# Antibody Fv substitutions against a crAss001_48 related protein

The target is a crAss001_48 related protein from Limosilactobacillus oris: MSAKETVNDFIQGVKAGKYEVVASTVDTFSGQPEFTFTVNVKKDLELLERLEDEFNDLSEKRERLDRFMSKNVFAGLSQEERYAMFRQHDGMTDYMVALNKRIELIKKRSIQQF

The starting Fv, numbered sequentially along each chain: VH: QVQLQESGPGLVKPSETLSLTCTVSGGSHFIGIYPWGWIRQPPGKGLEWIGSIYSDGITDYNPSLKSRVTISVDTSKNQFSLKMNSMTAADTAVYYCARLEYKRLGDSDDYSRNLFAYWGQGTLVTVSS VL: QSALTQPPSVSGAPGQRVAISCTGSSAKIGPDYDVHWYQQLPRTAPKLLIYGNNQRASGVPDRFSGSQSGTSASLVITGLQPEDEADYFCQSSGYDITDTVFGTGTKVTVL

Predicted starting complex, target first:
């Protein structure tokens, strides 16, 4: 792809809302300006935002459960009730692990530079 | 795959403060999923739990060390840290960071807690007069 | 805050059985406490071996077993192999992490 075609793809992508510019730099060390634009692909940006919100919401709920599970009141519950809460905590932890991995993978693929 | 790596000075002068950092792999949110702990091992001796930090920043410390230990977390750097004041020769040890877990007892209706499932490689800290 | 007591060393020939005791006061080993075991190979970090008194961690061979009775816990290695030569540490654990205490460690030597 020619340099002209690459610039046009970038411009059309920004105009269509396909790319969101998140950084721009200029380097004049070589005696000519060299521009770099870092963009997120917008579809992935929207997905990433939803996943991060879901992770944070889940994290906050699990923290409240964890604090309750550390209290004397919890130790006094039946084994069946304690087990159910441990299972809930365990499932929330597995869910957070999966969300973290999905977020990591999307971040890795969504960053492009022109 | 979870990796933990301790970093910090290997030599500390008596009465000074030890500062260690544990870096946790796994992505931008991973350190906030689990509780983390510090354990030490004097040369040729057993293990001693120093303290732990939870996902909400709450800490617990070994009562015998509590007056001089601080543990903190920096989620933006995927790191948690140990500071220990007033070091003496008795504090010479390999220092480990580790991950705590709750773990189901086989297929039973019960769990165990406060186990250290994953450990860093350890870093030797020598306190030299 | 006394450490749990373990024998400093035990030894056996390949194929033999060795047992490692872990003893403490009733305040640290008993019905309200779990015992965990860690294997530490030479010049490496500890690795979780047994948790909750008798549950093997993932990938641990079934020749390793744990038990708890009274104020004592035990790790048993049957069919001793050369790669089992390591230090072994017990840990007592209750609901409150501030009750956490480790054992003094046992070196297993394969003859």

All structures and binding outcomes here are computational estimates, with no measurements behind them.

## CDR-H1 and the neighboring loops

Step 1 combines VH G26R, I33Y and S55H, and predicted binding is much weaker. In the starting template, VH Ile33 rests against target Phe55, Met96 and Val97, while the VH Gly26 backbone hydrogen-bonds to target Asn100. Larger side chains may crowd these sites, but the variant has no reliable modelled pose.

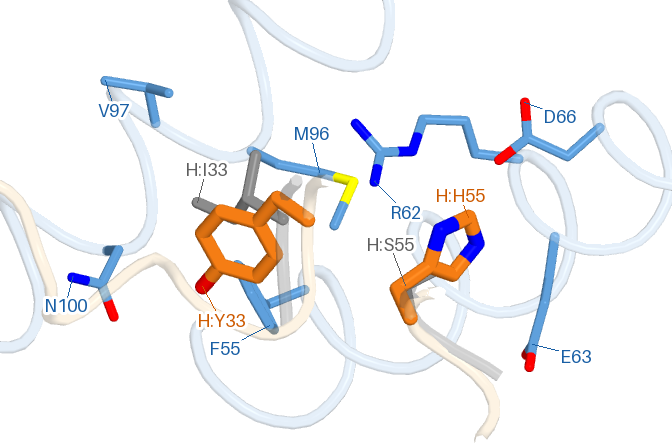
VH I33Y and S55H near target Phe55, Arg62 and Met96, with old side chains gray, new ones orange and target residues blue. Each close-up shows one of several predicted models, with close polar atoms joined by dashes; the text follows the consensus of the predictions, so the two can differ.

Step 2 tries VH I33R alone, which greatly reduces predicted binding. No convincing complex emerges, probably because the hydrophobic patch that holds isoleucine cannot compensate for burying a charge.

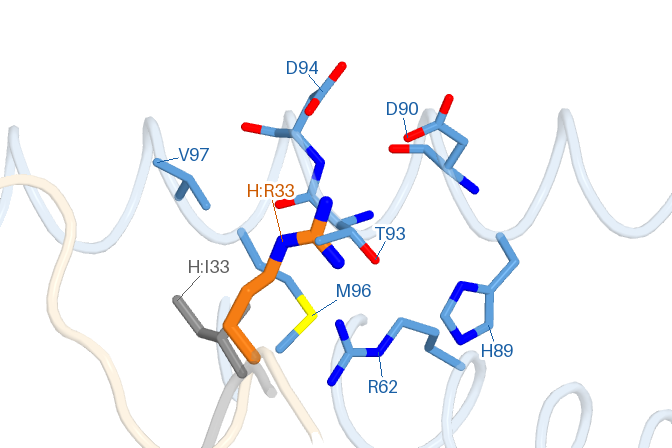
VH I33R laid onto the template's pose, near target Arg62, Met96 and Val97.

With VH Y102L, D109N and Y111K in step 3, predicted binding is weaker. The original tyrosines both touch target Phe86, and hydrogen-bond to target Asp66 and Asp90 respectively. Losing their rings and hydroxyls may matter, though the new contacts are too uncertain to read.

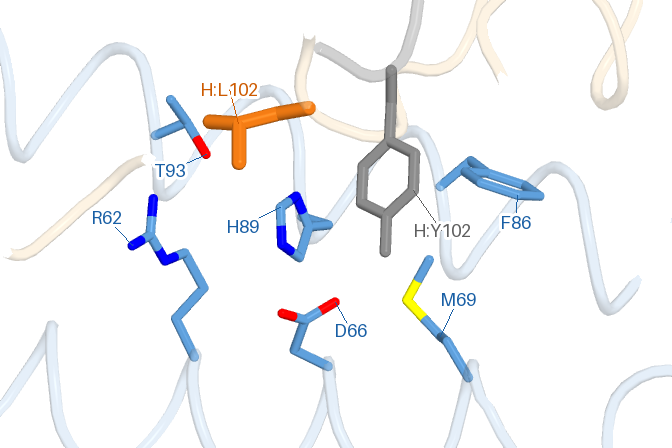
VH Y102L laid onto the template's pose, near target Asp66, Met69 and Phe86.

Step 4 makes VH I33P, Y54P and Y102L, and predicted binding falls sharply. The model cannot place this Fv confidently. Proline restricts the backbone, so it could disturb both the packing of VH Ile33 and its backbone hydrogen bond to target Arg62.

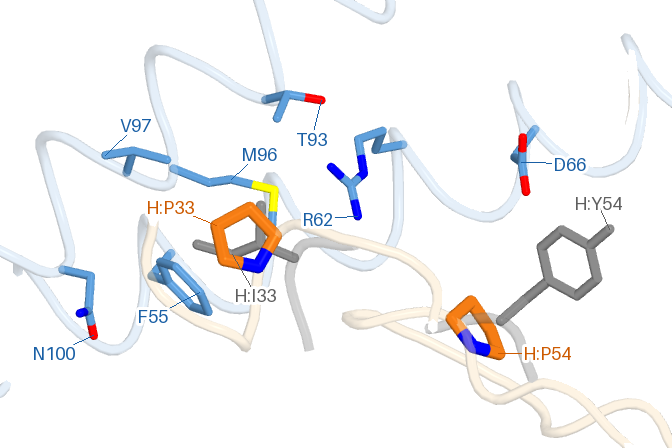
VH I33P and Y54P near target Phe55, Arg62 and Asp66.

VH I33W, in step 5, leaves predicted binding much weaker. There is no dependable pose, but since tryptophan is hydrophobic too, the patch around target Met96 seems to select for size and shape as well.

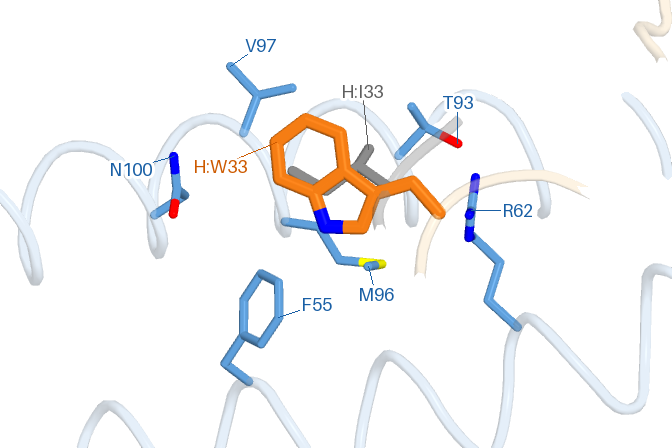
VH I33W beside target Phe55, Met96 and Val97.

Step 6 brings VH I33S, D56W and Y102N, with a large reduction in predicted binding. The substitutions remove hydrophobic bulk at VH 33 and 102, along with the charge that lets VH Asp56 pair with target Arg67. Any of these could contribute, and the complex is not reliably modelled.

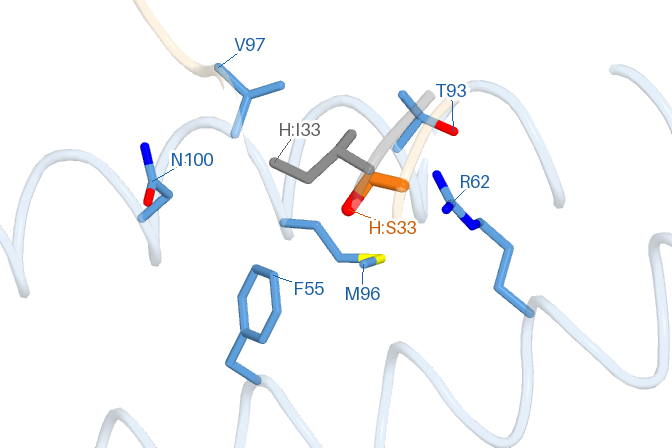
VH I33S laid onto the template's pose, near target Phe55, Met96 and Val97.

## CDR-L3 and the edges of the interface

Step 7 combines VH G32K and Y54Q with VL Y95L, and predicted binding is improved. VH Lys32 keeps the backbone bond to target Arg62 and adds packing against target Phe55, plausibly through its long aliphatic stem. VH 54 only grazes target Asp66 either way. VL Leu95 gives up tyrosine's packing on target Phe74 and Ala75 and its hydrogen bond to target Arg82, so its contacts suggest no gain. All three substitutions enter the template.

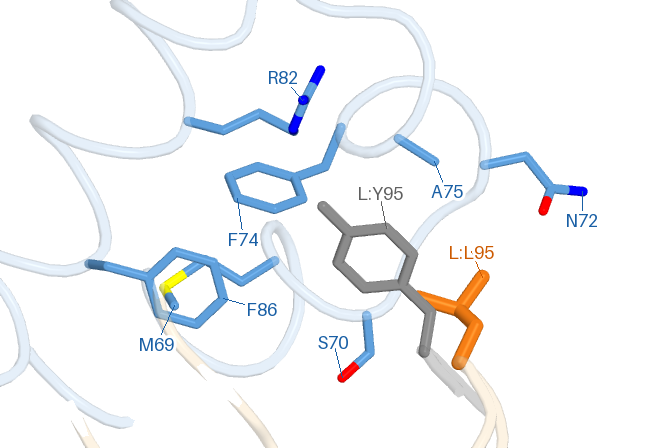
VL Y95L among target Asn72, Phe74, Ala75 and Arg82.

After VH G26Y, S28Y and Y111I in step 8, predicted binding is far weaker. VH Tyr28 trades a hydrogen bond to target Lys107 for packing, and VH 26 and 30 lose their backbone bonds to target Asn100. VH Ile111 retains only target Phe86 among tyrosine's partners. Either loop could be responsible.

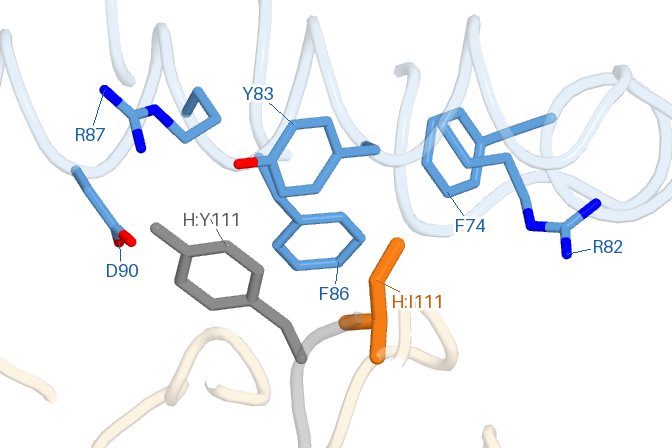
VH Y111I near target Tyr83, Phe86 and Asp90.

Step 9 tests VH G26S, S55R and R113N, and predicted binding is greatly reduced. VH Ser26 preserves the bond to target Asn100, but VH Arg55 sits near target Arg62, where repulsion is likely. VH Asn113 loses arginine's bond to the target Met69 backbone, and the salt bridge from VH Asp56 to target Arg67 also disappears.

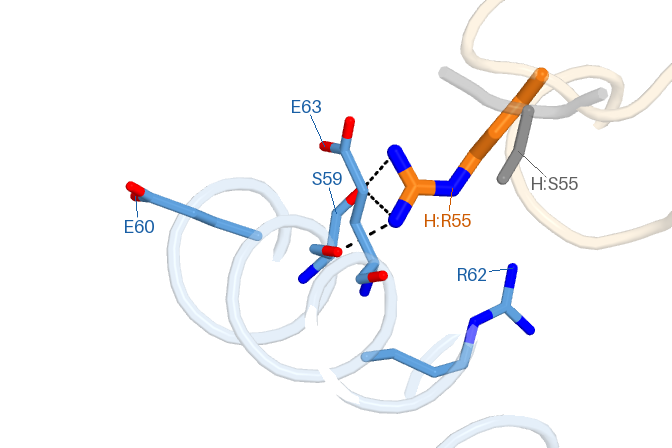
VH S55R near target Ser59, Arg62 and Glu63.

## CDR-H3 and the surface around target Tyr83

Step 10 introduces VH Y102R, D109R and D110S, giving stronger predicted binding. VH Arg102 replaces a hydrogen bond to target Asp66 with a salt bridge and still touches target Phe86. VH 109 packs against target Tyr83 before and after, while VH 110 stays peripheral. The charge pair is a plausible cause, though it is not isolated, and the template takes all three substitutions.

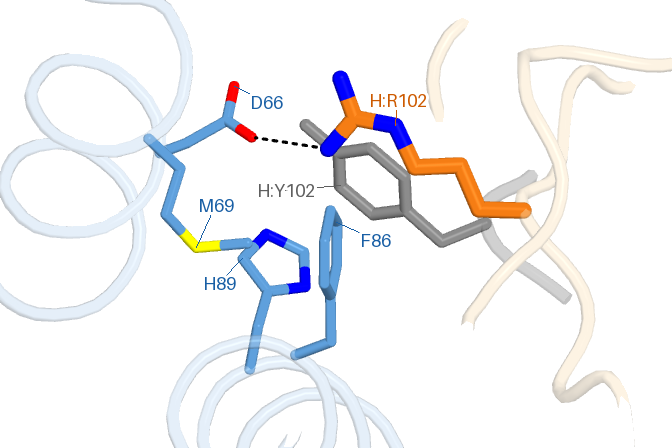
VH Y102R with target Asp66, Met69, Phe86 and His89.

VH G27E, D56N and R104N reduce predicted binding in step 11. Neutral VH Asn56 hydrogen-bonds to target Glu63 but forfeits the salt bridge to target Arg67, and CDR-H1 loses bonds to target Asn100 and Lys107. These losses apparently outweigh any relief from removing the VH Arg104 charge beside target Arg87.

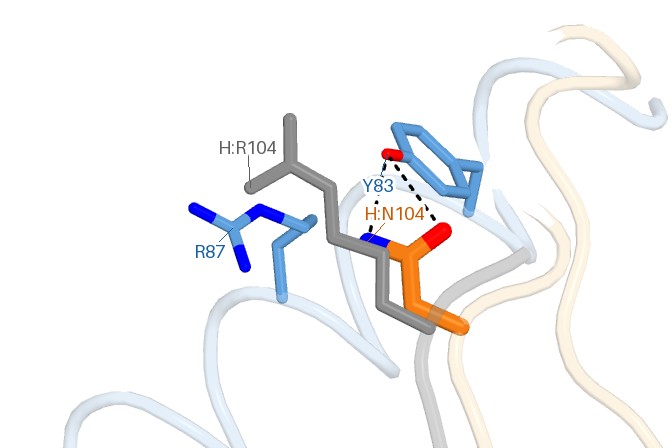
VH R104N beside target Tyr83 and Arg87.

For step 12, VH Y34R, R104Y and Y111W, predicted binding is much weaker. In the template, VH Tyr34 lies against target Thr93, while VH Arg104 and Tyr111 hydrogen-bond to target Tyr83 and Asp90 respectively. Without a trustworthy new pose, the cause remains open.

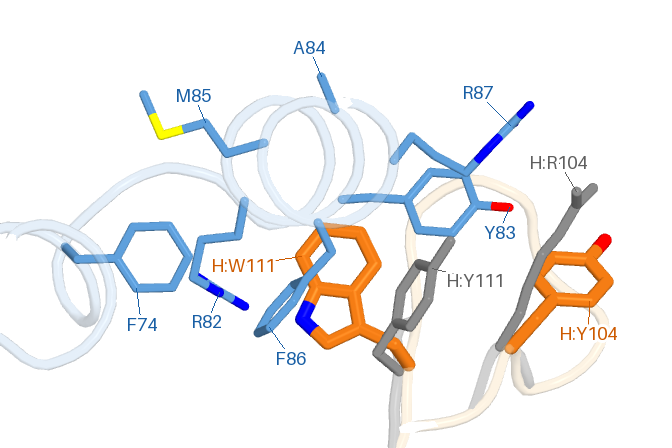
VH Y111W and R104Y laid onto the template's pose, near target Tyr83, Phe86 and Arg87.

Step 13 makes VH S55G, S108G and S110Y, and predicted binding drops steeply. VH Gly55 loses serine's hydrogen bond to target Arg62. VH Tyr110 settles against target Gln79 and Tyr83, but VH Arg109 loses its packing on that ring. VH Gly108 keeps its backbone bond to target Gln79, although the added glycines may loosen their loops.

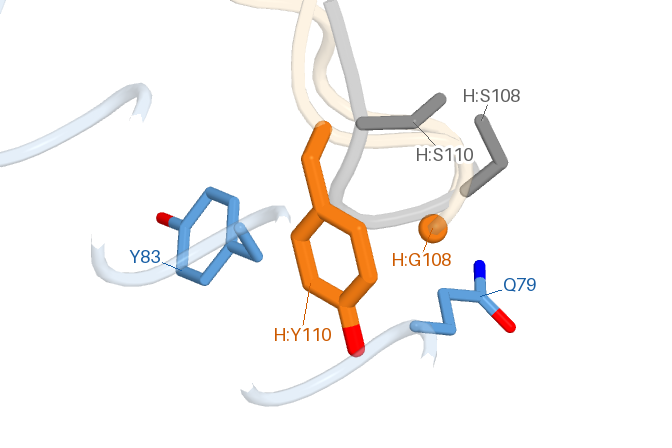
VH S110Y and S108G near target Gln79 and Tyr83.

With VH R104K in step 14, predicted binding is essentially unchanged. Lysine drops the hydrogen bond to target Tyr83 and the packing on target Arg87, suggesting that these contribute little. The template keeps arginine.

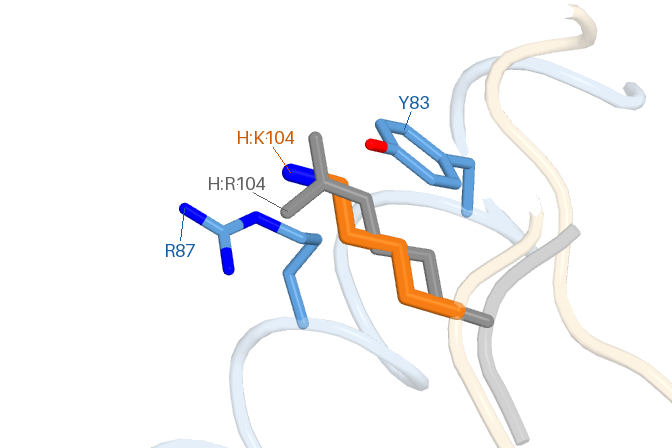
VH R104K beside target Tyr83 and Arg87.

## The VH loops around target Asp66 and Phe86

Step 15 is VH Q54Y, and predicted binding is stronger. Where glutamine only brushes target Asp66, tyrosine hydrogen-bonds to it and lies along target Glu63, Asp66 and Arg67. CDR-H1 contacts shift too, with VH His29 reaching target Glu52 and VH Lys32 reaching target Asn56. This reversion joins the template. The same tyrosine makes little contact in the starting design, so its value seems to depend on its surroundings, and the gain in step 7 probably comes from the other substitutions.

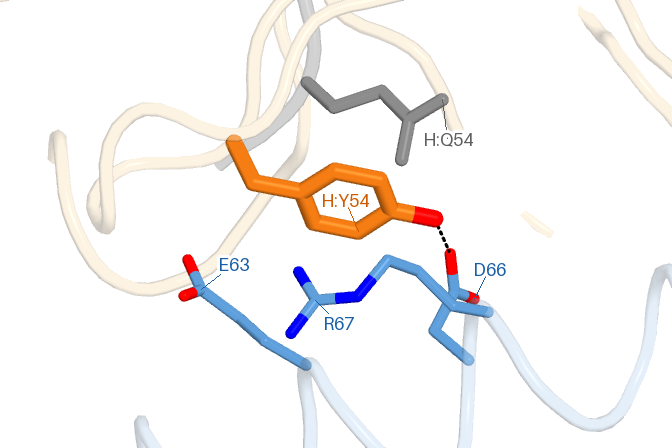
VH Q54Y with target Glu63, Asp66 and Arg67.

VH Y111T leaves predicted binding about the same in step 16. Threonine keeps contact with target Phe86 but loses target Tyr83 and Asp90. VH Arg104 forms a salt bridge to that aspartate, which may compensate. Tyrosine stays in the template, although it appears replaceable here.

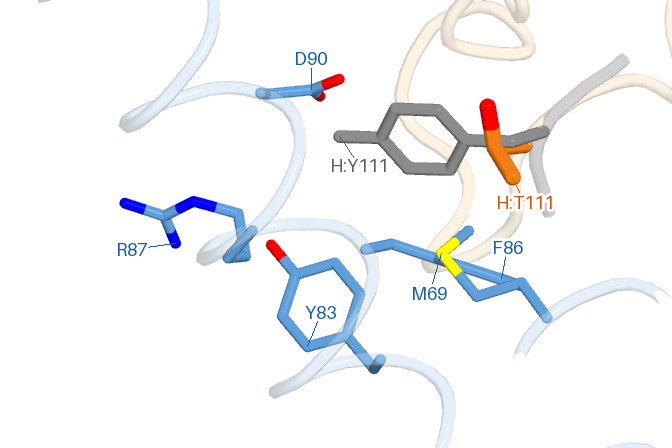
VH Y111T near target Tyr83, Phe86 and Asp90.

Step 17 combines VH F30L, K32R and R102I, and predicted binding is greatly reduced. VH Arg32 largely reproduces lysine's contacts. VH Ile102 packs against target Met69, Phe86 and His89 but cannot supply arginine's polar bonds to target Asp66 and Ser70. VH 26 and 30 also lose their backbone bonds to target Asn100, so the cost may be shared between loops.

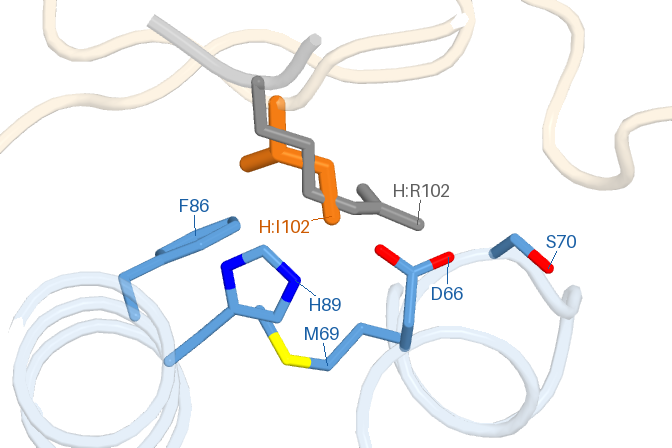
VH R102I among target Asp66, Met69, Ser70 and Phe86.

## The whole interface

The best design is the template from step 15, carrying VH G32K, Y102R, D109R and D110S with VL Y95L. Its interface is confidently modelled, and predicted binding is much stronger than at the start.

Its sequence: VH: QVQLQESGPGLVKPSETLSLTCTVSGGSHFIKIYPWGWIRQPPGKGLEWIGSIYSDGITDYNPSLKSRVTISVDTSKNQFSLKMNSMTAADTAVYYCARLERKRLGDSRSYSRNLFAYWGQGTLVTVSS VL: QSALTQPPSVSGAPGQRVAISCTGSSAKIGPDYDVHWYQQLPRTAPKLLIYGNNQRASGVPDRFSGSQSGTSASLVITGLQPEDEADYFCQSSGLDITDTVFGTGTKVTVL

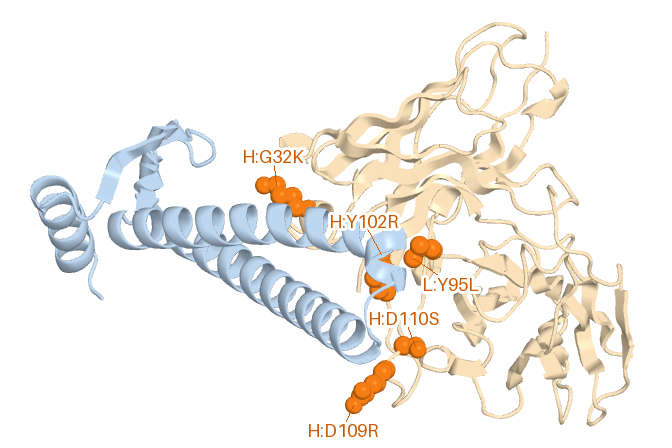
The final complex, with the target pale blue, the Fv pale orange and side chains that differ from the start as orange spheres.

The predictions most clearly favor a compact hydrophobic isoleucine at VH 33, against target Phe55, Met96 and Val97, and a tyrosine at VH 54 that both packs and hydrogen-bonds at target Asp66. Evidence from combined substitutions also supports complementary charges, with VH Arg102 facing target Asp66 and VH Asp56 facing target Arg67, and a CDR-H1 backbone that stays bonded to target Asn100. VH Lys32, Arg109 and Ser110 and VL Leu95 belong to favorable combinations, but their individual value is unresolved.

There is some freedom at VH 104, which accepts lysine, and VH 111, which accepts threonine. The predictions argue against arginine or tryptophan at VH 33 and, less directly, against a positive charge at VH 55, prolines at VH 33 and 54, and bulky residues at VH 26.